Designing a minibinder for Elongator complex protein 6

The starting design is a helical, 69-residue minibinder that lays its second and third helices against Elongator complex protein 6 from Ditrysia. All structures and outcomes here come from computation, not laboratory measurement.

Target: MSIQKVSRERTRLFSTHADSVLTEGRYVRFCDNSITLSDWRFSKFIIYVPLASQDIVHCFRMSDIITSCLQLQKNISTNRIVVKEINGCDGSFIVNCVISYCIKQNSPLLIVSSHNSITHYHNVGLRMNHNLFKSCEAGVIHYFDFGDATLTNIMEYAESDQLLIDVLKNIEEMQRNHDTVNIIFDGITHLLDLQYTLQEVNKFCSEIIEIAAKSKNPFVIFHCNDVIEDDANHCLANLLSHKAQTVVEVENLSSGLSSDVSGHLTIKYPGNKFNEEHIHTVDMKPKKYLFKLFDRGVKLLAPGTV

Starting binder: MSILEELERYYERFEREEDDMSEEEFMEMIRELKDMMDDADSDERYEILKVIVFIIRRYRARQRRRARR

Backbone model:
Amino acid sequence: MSIQKVSRERTRLFSTHADSVLTEGRYVRFCDNSITLSDWRFSKFIIYVPLASQDIVHCFRMSDIITSCLQLQKNISTNRIVVKEINGCDGSFIVNCVISYCIKQNSPLLIVSSHNSITHYHNVGLRMNHNLFKSCEAGVIHYFDFGDATLTNIMEYAESDQLLIDVLKNIEEMQRNHDTVNIIFDGITHLLDLQYTLQEVNKFCSEIIEIAAKSKNPFVIFHCNDVIEDDANHCLANLLSHKAQTVVEVENLSSGLSSDVSGHLTIKYPGNKFNEEHIHTVDMKPKKYLFKLFDRGVKLLAPGTV
Amino acid sequence: MSILEELERYYERFEREEDDMSEEEFMEMIRELKDMMDDADSDERYEILKVIVFIIRRYRARQRRRARR
């Protein structure tokens, strides 16, 4: 391995031919091929160079580690997962790994987002070598813009619960076309800012789980913030945790930070002991990782490395 | 001008003008804010969305009070 000097990111722009321009695990992303040689140095070409082969292997292992920890390949009746961002720690990489997994496996997924656009998910997917728009055209990935739908709902003087009903109807419609329909609600706690009470959101999450269970072995992921100073937010995060078989916590390091580490990733398996009697013979111990966030990716460190 | 500064100017304009704001002026403001939201990154998008929702709800509540009189 020429592990490389990828630390000095260098920009390379190519017109079209991949066979002559890829170097040592790097790639170039063109924005526009219309630039003349005289304008080369001032081009707005975006050059995205992933880190060396080590980083490529690390990203692959991270995705495998996360999907394994979430038990996405297992035949679980309804795999209920909560991803909690503790006090604003960025845990979006977990959701992005799951989306990438569904695209790779051609596994039907509805993404409901309070705050991210479809273009955001597409751009993240491009960095992970997936084309979200193509998966949407194929009918595998569906997207519901809850934020924009909220604006439309308010501007039309529509009932607030109609939007919740519309999400449930979208799930049911997908279930008519697919044996398995998986669900990610990205930003479920943001609904408290958008017009819903804690009780309404909690009931809605239970309804999502109930409807999801109508398809074969789905997963349901609620991605949320847990802001300890905000009683309603913190209470909802706890209520969601009680519904889940797997609870993921993403947390910044406290004082004494290492420059090589961004935070803690903790995965717990509180489970429902009464509904999983045969599983009582299998000990699901909590898993802990350290992670480092970069502008263009994330690394997991081995469990207990700190 | 940052997104946050621009957003504050819309909010200040709304507070100043809401008593005399026509439906056309209100809808134009919302269109401008939505255009801003559509161009924003994910973090800014949500902050803009929250302001839009607040402004709409406040304007509608005011119009309902006026209709009762």
């Amino acid at each position: 391995m020429s592990i490389q000097k990828v630390s000095r990111e260098r920009t390379r722009l190519f017109s079209t031919h991949a066979d002559s321009v890829l170097t040592e695990g790097r790639y170039v992303r063109f924005c526009d091929n219309s630039i003349t040689l005289s304008d080369w140095r001032f081009s707005k070409f975006i050059i995205y160079v992933p880190l060396a082969s080590q980083d490529i292997v690390h990203c692959f292992r991270m995705s495998d580690i996360i999907t394994s920890c979430l038990q996405l390949q297992k035949n679980i009746s309804t795999n209920r997962i909560v991803v909690k961002e503790i006090n604003g720690c960025d845990g979006s990489f977990i959701v992005n790994c799951v989306i990438s997994y569904c695209i790779k496996q051609n596994s039907p997924l509805l993404i409901v987002s309070s705050h991210n656009s479809i273009t955001h998910y597409h751009n993240v997917g491009l960095r992970m070598n997936h084309n979200l728009f193509k998966s949407c055209e194929a009918g595998v990935i569906h997207y519901f813009d809850f934020g924009d739908a909220t604006l439309t709902n308010i501007m039309e003087y529509a009932e607030s619960d109609q939007l919740l009903i519309d999400v449930l109807k979208n799930i049911e419609e997908m279930q008519r076309n697919h044996d398995t329909v998986n669900i990610i609600f990205d930003g479920i706690t943001h609904l408290l800012d958008l017009q819903y009470t804690l009780q309404e959101v909690n009931k809605f999450c239970s309804e999502i789980i109930e409807i999801a269970a109508k398809s074969k072995n789905p997963f349901v992921i609620f991605h949320c913030n847990d802001v300890i100073e905000d009683d309603a937010n913190h209470c909802l995060a706890n209520l969601l945790s009680h519904k889940a078989q797997t609870v993921v916590e993403v947390e910044n390091l406290s004082s004494g930070l290492s420059s090589d580490v961004s935070g803690h990733l903790t995965i717990k398996y509180p489970g429902n002991k009464f509904n999983e009697e045969h599983i009582h013979t299998v000990d699901m111990k909590p898993k802990k990782y350290l992670f480092k966030l970069f502008d263009r990716g994330v690394k997991l460190l081995a469990p207990g490395t700190v | 001008m940052s997104i946050l500064e621009e957003l504050e100017r819309y909010y200040e304009r709304f507070e100043r003008e809401e008593d005399d704001m026509s439906e056309e002026e209100f809808m134009e403001m919302i269109r401008e804010l939505k255009d801003m939201m559509d161009d924003a990154d994910s973090d800014e998008r949500y902050e803009i969305l929250k302001v839009i929702v607040f402004i709409i709800r406040r304007y509608r509540a005011r119009q309902r009070r006026r209709a009762r009189r």

The binder's third helix makes most of the contacts. Ser42 and Arg45 meet the target's polar loop around Asn116, and Tyr46 lies against target His115, His190 and Asp193. Binder Leu49, Ile52, Val53 and Ile56 cover a greasy patch around target Leu151, Ile154 and Leu194, while Arg57 and Arg60 reach its far edge. The second helix leans on target Asp148, Leu151 and Met155. Each design swaps binder residues in the running best, initially this starting design.

Problem: Do M37E, R45W, V53M and R60Y together strengthen the binder's predicted hold?

Solution: No, predicted binding is far weaker. The binder sits differently, with Glu37 off target Leu151, Trp45 lacking arginine's salt bridge to target Asp145, and Tyr60 missing the hydrogen bond to target Ile154. Met53 moves from Ile154 to target Gly147 and Leu194. No single swap can be blamed.

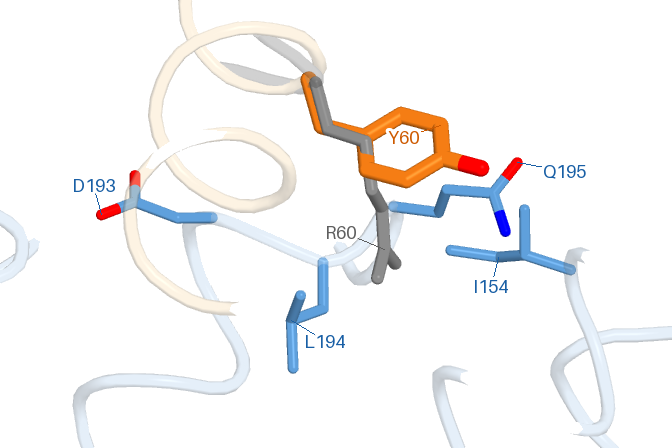
R60Y near target Ile154 and Gln195, with the old side chain gray, the new one orange and target residues blue. In every panel, a dashed line is a polar contact in that particular model; the text follows the consensus of the predictions, so the two can differ.

Problem: With R60A, does the binder become less sticky in the model?

Solution: Yes, it is predicted to be less sticky. Arg60 hydrogen-bonds to the backbone of target Ile154 and rests against Ile154 and Tyr157. Alanine keeps none of this, and the shifted binder also loses Ile30's contact with target Met155. Arginine's long reach and polar tip probably anchor this end.

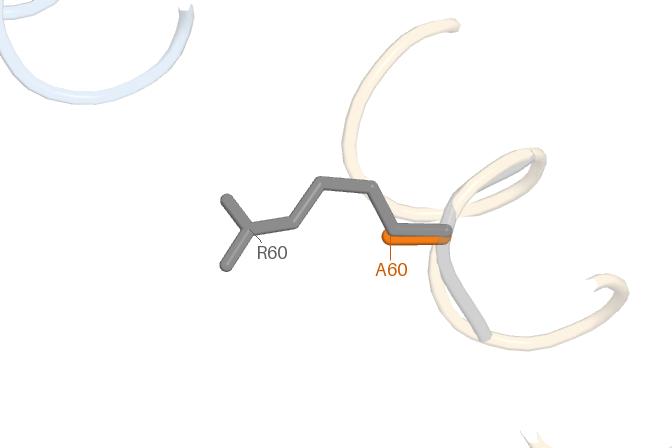
R60A, with no target residue close enough to be drawn.

Problem: Does S42P weaken or strengthen the modelled association?

Solution: It weakens the modelled association. Binder Ser42 hydrogen-bonds to target Asn116 and His120, whereas proline merely rests on His120 in a shifted pose. Losing the hydroxyl beside this polar patch is a likely cause.

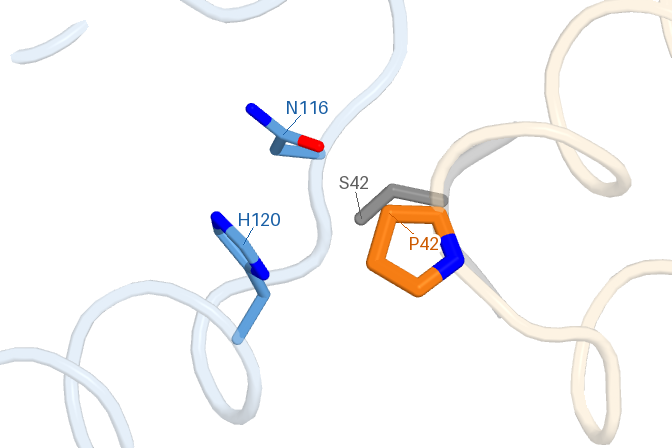
S42P beside target Asn116 and His120.

Problem: How do I30F, S42I, I52K and R60M alter the predicted interaction?

Solution: The predicted interaction is greatly diminished. No reliable placement emerges, so the new contacts are unknown. The swaps remove the hydrogen-bonding side chains at 42 and 60, enlarge the residue facing target Met155, and put a charge where Ile52 touches target Leu151. Any of these could contribute.

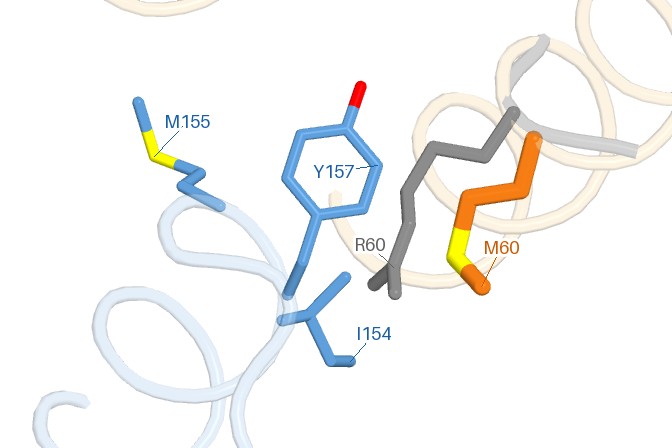
R60M with target Ile154, Met155 and Tyr157.

Problem: Do S42D and I56M give a stronger binder, a weaker binder or no change?

Solution: A stronger binder is predicted, and both swaps enter the running best. Asp42 trades serine's hydrogen bonds for bonds to the side chain and backbone of target Ser117, a good match for a carboxylate. Met56 extends isoleucine's contact with target Ile154 to Met155 and Tyr157.

As the binder shifts, Arg45 switches from target Asp145 to Asp148, Lys34 loses its bridge to Asp148, Met27 leaves target Met155, and Val53 gains target Gln195. The credit cannot be divided between the swaps.

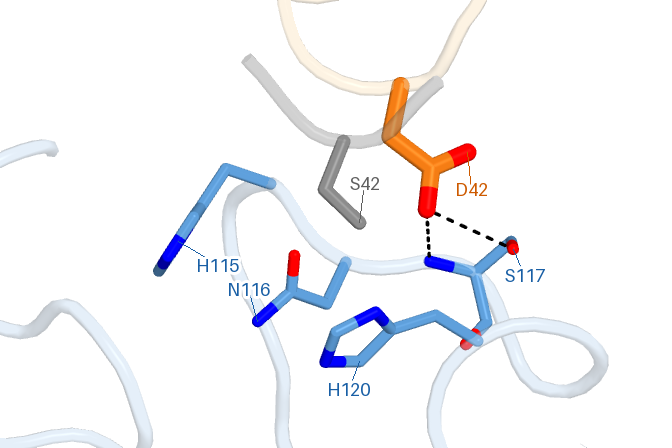
S42D among target His115, Asn116, Ser117 and His120.

Problem: Do Y46D, L49N, R57S and R60H tighten the computed grip?

Solution: No, computed binding gets much weaker, and the binder finds no dependable position. Y46D replaces a ring that hydrogen-bonds to target Asp193 with a charge that may repel it. L49N makes a greasy contact polar, and the arginines that bond to the backbones of target Gln195 and Ile154 are both gone.

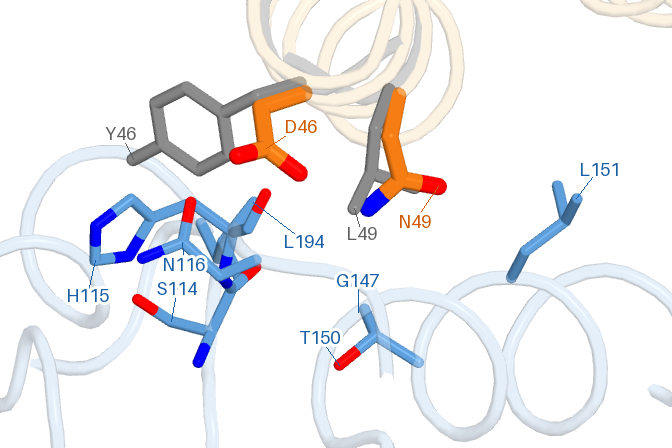
Y46D and L49N near target His115, Gly147, Leu151 and Leu194.

Problem: With I30V, K34E, L49Y and R57E, does predicted stickiness drop?

Solution: Yes, the design is predicted to be far less sticky. Its placement is uncertain, leaving only inference. Tyrosine may crowd Leu49's site against target Gly147, Leu151 and Leu194, and the new glutamates bring negative charge to an already acidic target face.

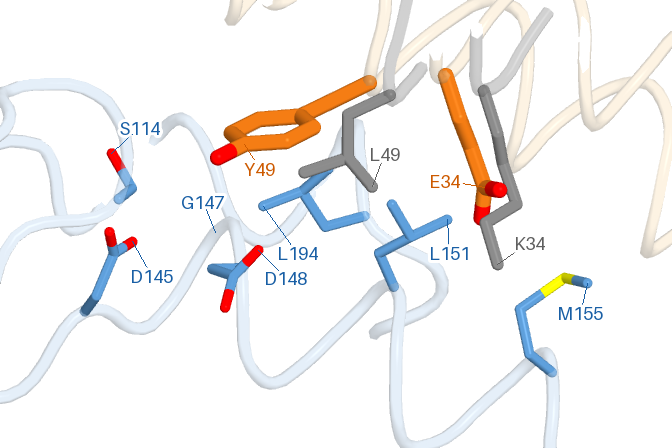
L49Y and K34E near target Gly147, Asp148, Leu151 and Met155.

Problem: Do M56F and R57Q weaken or strengthen the predicted association?

Solution: Neither, as predicted binding stays about level, and the running best is unchanged. Phe56 keeps target Ile154 and Tyr157 but loses Met155. Gln57 still touches target Gln195 without the backbone hydrogen bond, and binder Arg45 loses its salt bridge. These positions seem fairly tolerant, though the swaps could offset each other.

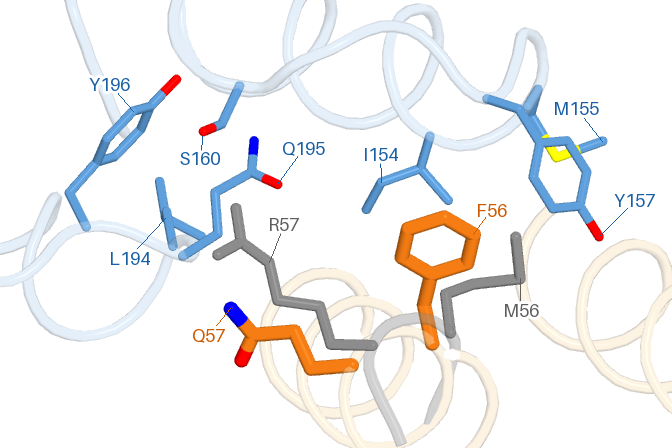
M56F and R57Q beside target Ile154, Met155, Tyr157 and Gln195.

Problem: What do Y46S and K50M do to the modelled interaction?

Solution: The modelled interaction is sharply diminished. Ser46 hydrogen-bonds to target His190 but loses tyrosine's packing on His115, His190 and Leu194 and its bond to Asp193. Met50 only grazes Asp193, and binder Met56 slips off target Tyr157. The missing ring, the missing positive charge or both may be responsible.

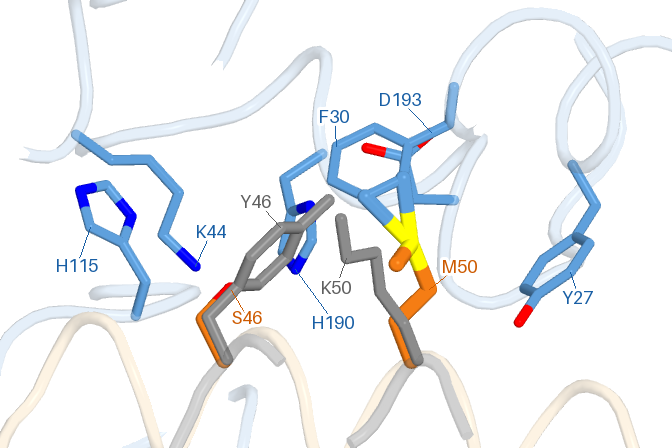
Y46S and K50M with target His115, His190 and Asp193.

Problem: Where do R45N and V53H belong: stronger, weaker or unchanged?

Solution: They give a much weaker predicted binder. Asn45 cannot replace the salt bridge to target Asp148. His53 keeps valine's neighbors and adds hydrogen bonds to target Thr150 and the Leu194 backbone, while the binder shifts, gaining some contacts and losing Ile30's with target Met155. Extra hydrogen bonds do not guarantee a better design, perhaps because burying a polar ring is costly.

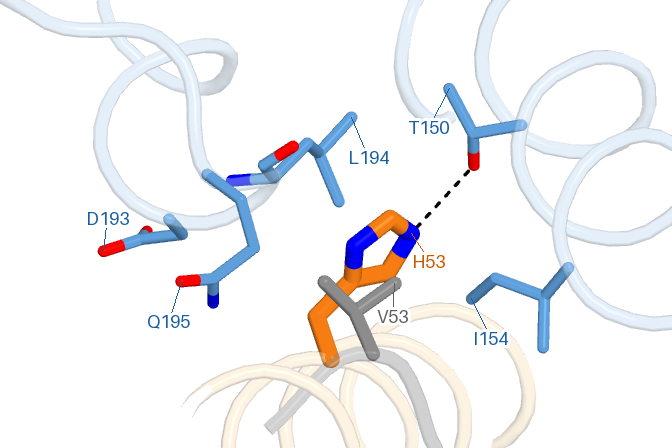
V53H among target Thr150, Ile154, Leu194 and Gln195.

Problem: Does D42E strengthen the binder's expected hold?

Solution: No, expected binding falls steeply. Glu42 still hydrogen-bonds to target Ser117 but loses the backbone bond and the packing on Asn116 and Ser117. Binder Arg45 also parts from target Asp148. The charge is identical, so the extra length probably pushes the helix out of position.

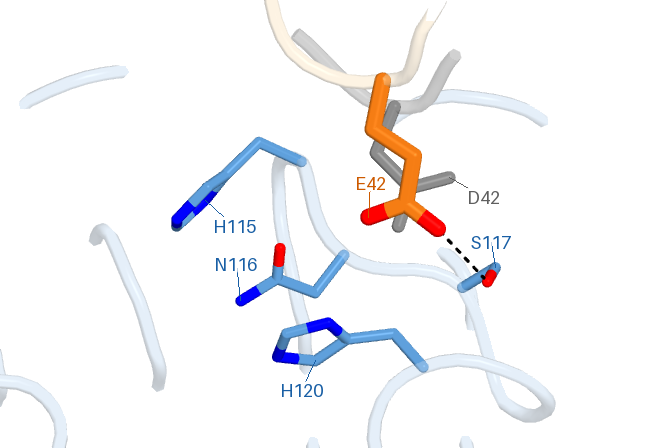
D42E beside target Asn116, Ser117 and His120.

Problem: Do I30F, D42Y, K50H and V53H make the binder less sticky in prediction?

Solution: Yes, predicted stickiness is far lower, with no trustworthy arrangement to inspect. Rings replace the binder residues facing target Met155, Ser117, Asp193 and Leu194. Crowding is plausible, as is the loss of Asp42's hydrogen bonds.

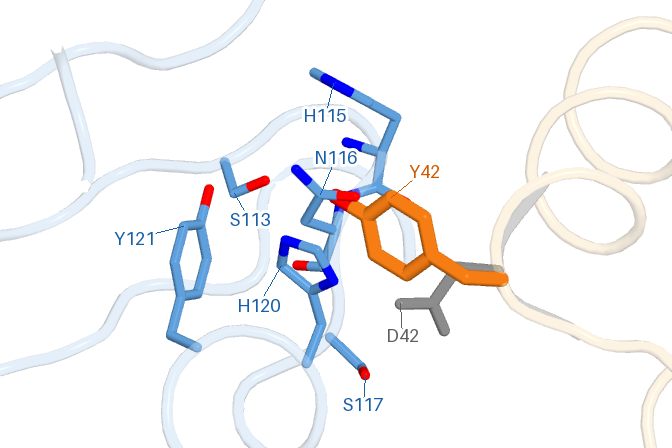
D42Y near target Asn116, Ser117, His120 and Tyr121.

Problem: Is the computed association weakened or strengthened by D42Q and R57V?

Solution: The computed association is greatly weakened. Gln42 gives up target Ser117 for a hydrogen bond to Asn116 and contact with His120. Val57 scarcely reaches target Gln195, which arginine bonded to. The result fits a preference for a short polar residue at 42, though valine may share the blame.

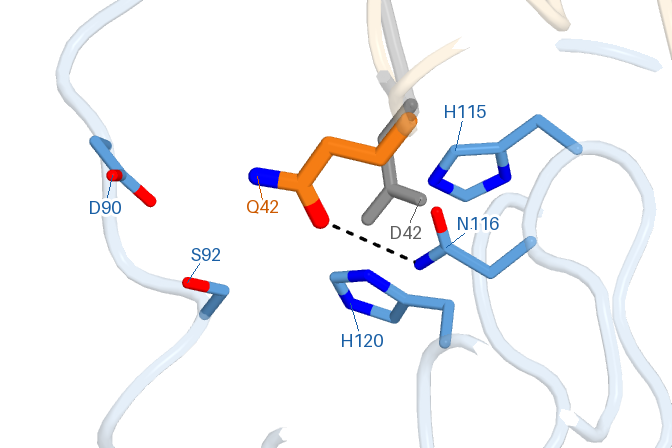
D42Q with target His115, Asn116 and His120.

Problem: How do L49F and Y59E change the predicted interaction?

Solution: The predicted interaction is severely diminished, and the binder has no convincing placement. Tyr59 had no lasting target contact, whereas Leu49 sat against target Gly147, Leu151 and Leu194. An oversized ring at 49 is the likelier cause, but an effect of Glu59 cannot be excluded.

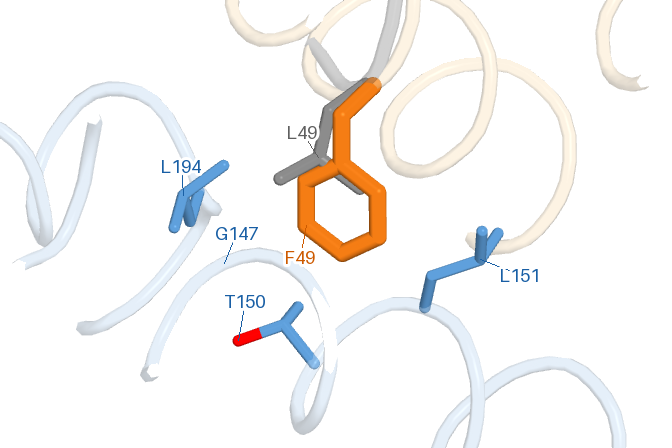
L49F among target Gly147, Thr150, Leu151 and Leu194.

Problem: Does D43Y sort as stronger, weaker or no change?

Solution: It is a stronger predicted binder and becomes the running best. Neither aspartate nor tyrosine at binder position 43 touches the target consistently, so contacts do not explain the gain.

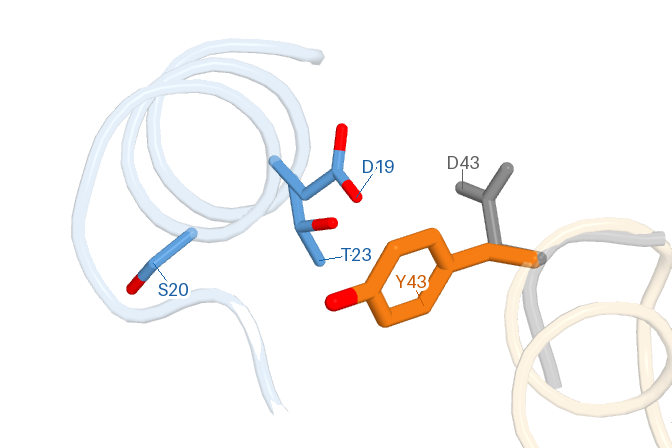
D43Y with target Asp19, Ser20 and Thr23.

Problem: Do E32K, M37R, D41N and R57L strengthen the modelled hold?

Solution: Yes, modelled binding is stronger, and all four swaps are kept. Arg37 preserves methionine's contact with target Leu151 and adds a salt bridge to Asp148. Leu57 retains target Gln195 and gains Ile154. With a shift in pose, binder Met56 regains target Met155 while Lys34 leaves target Leu151. Lys32 and Asn41, like their predecessors, stay clear of the target, though removing acidic residues may suit this surface. No swap is tested alone.

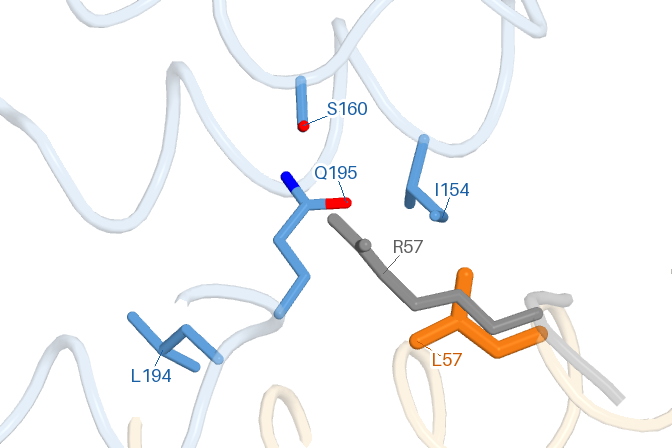
R57L beside target Ile154, Leu194 and Gln195.

This design is the overall best, carrying E32K, M37R, D41N, S42D, D43Y, I56M and R57L. Its interface is modelled with confidence, and it is predicted to bind far better than the start.

Final binder: MSILEELERYYERFEREEDDMSEEEFMEMIRKLKDMRDDANDYERYEILKVIVFIMLRYRARQRRRARR

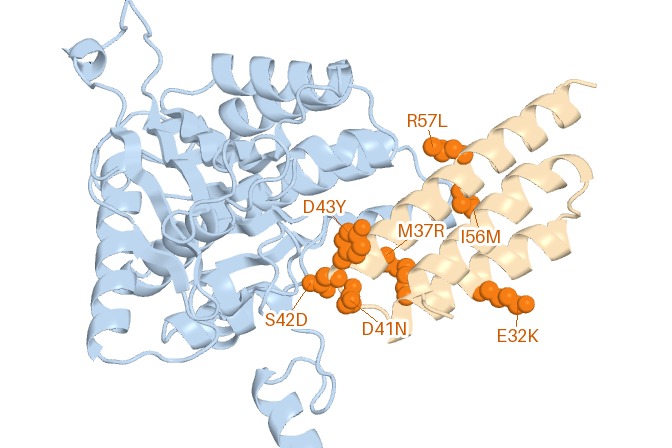
The final complex, with the target pale blue, the binder pale orange and side chains that differ from the start as orange spheres.

The predictions favor a greasy center held between polar anchors. Binder Leu49, Ile52 and Val53 supply compact nonpolar side chains for target Leu151 and Leu194. Met56 and Leu57 extend that cover over target Ile154, with some apparent room for alternatives, and Ile30 rests on target Met155.

Around this center, the favored design has a short aspartate at 42 for target Ser117, tyrosine at 46 for His190 and Asp193, lysine at 50 beside Asp193, arginines at 37 and 45 for Asp148, and arginine at 60 for the Ile154 backbone. Tyrosine at 43 helps for reasons unknown.

Single swaps argue against proline or glutamate at 42 and alanine at 60. Combined swaps suggest, less firmly, avoiding rings or polar groups at 49, histidine at 53, and the loss of Arg45 or Tyr46.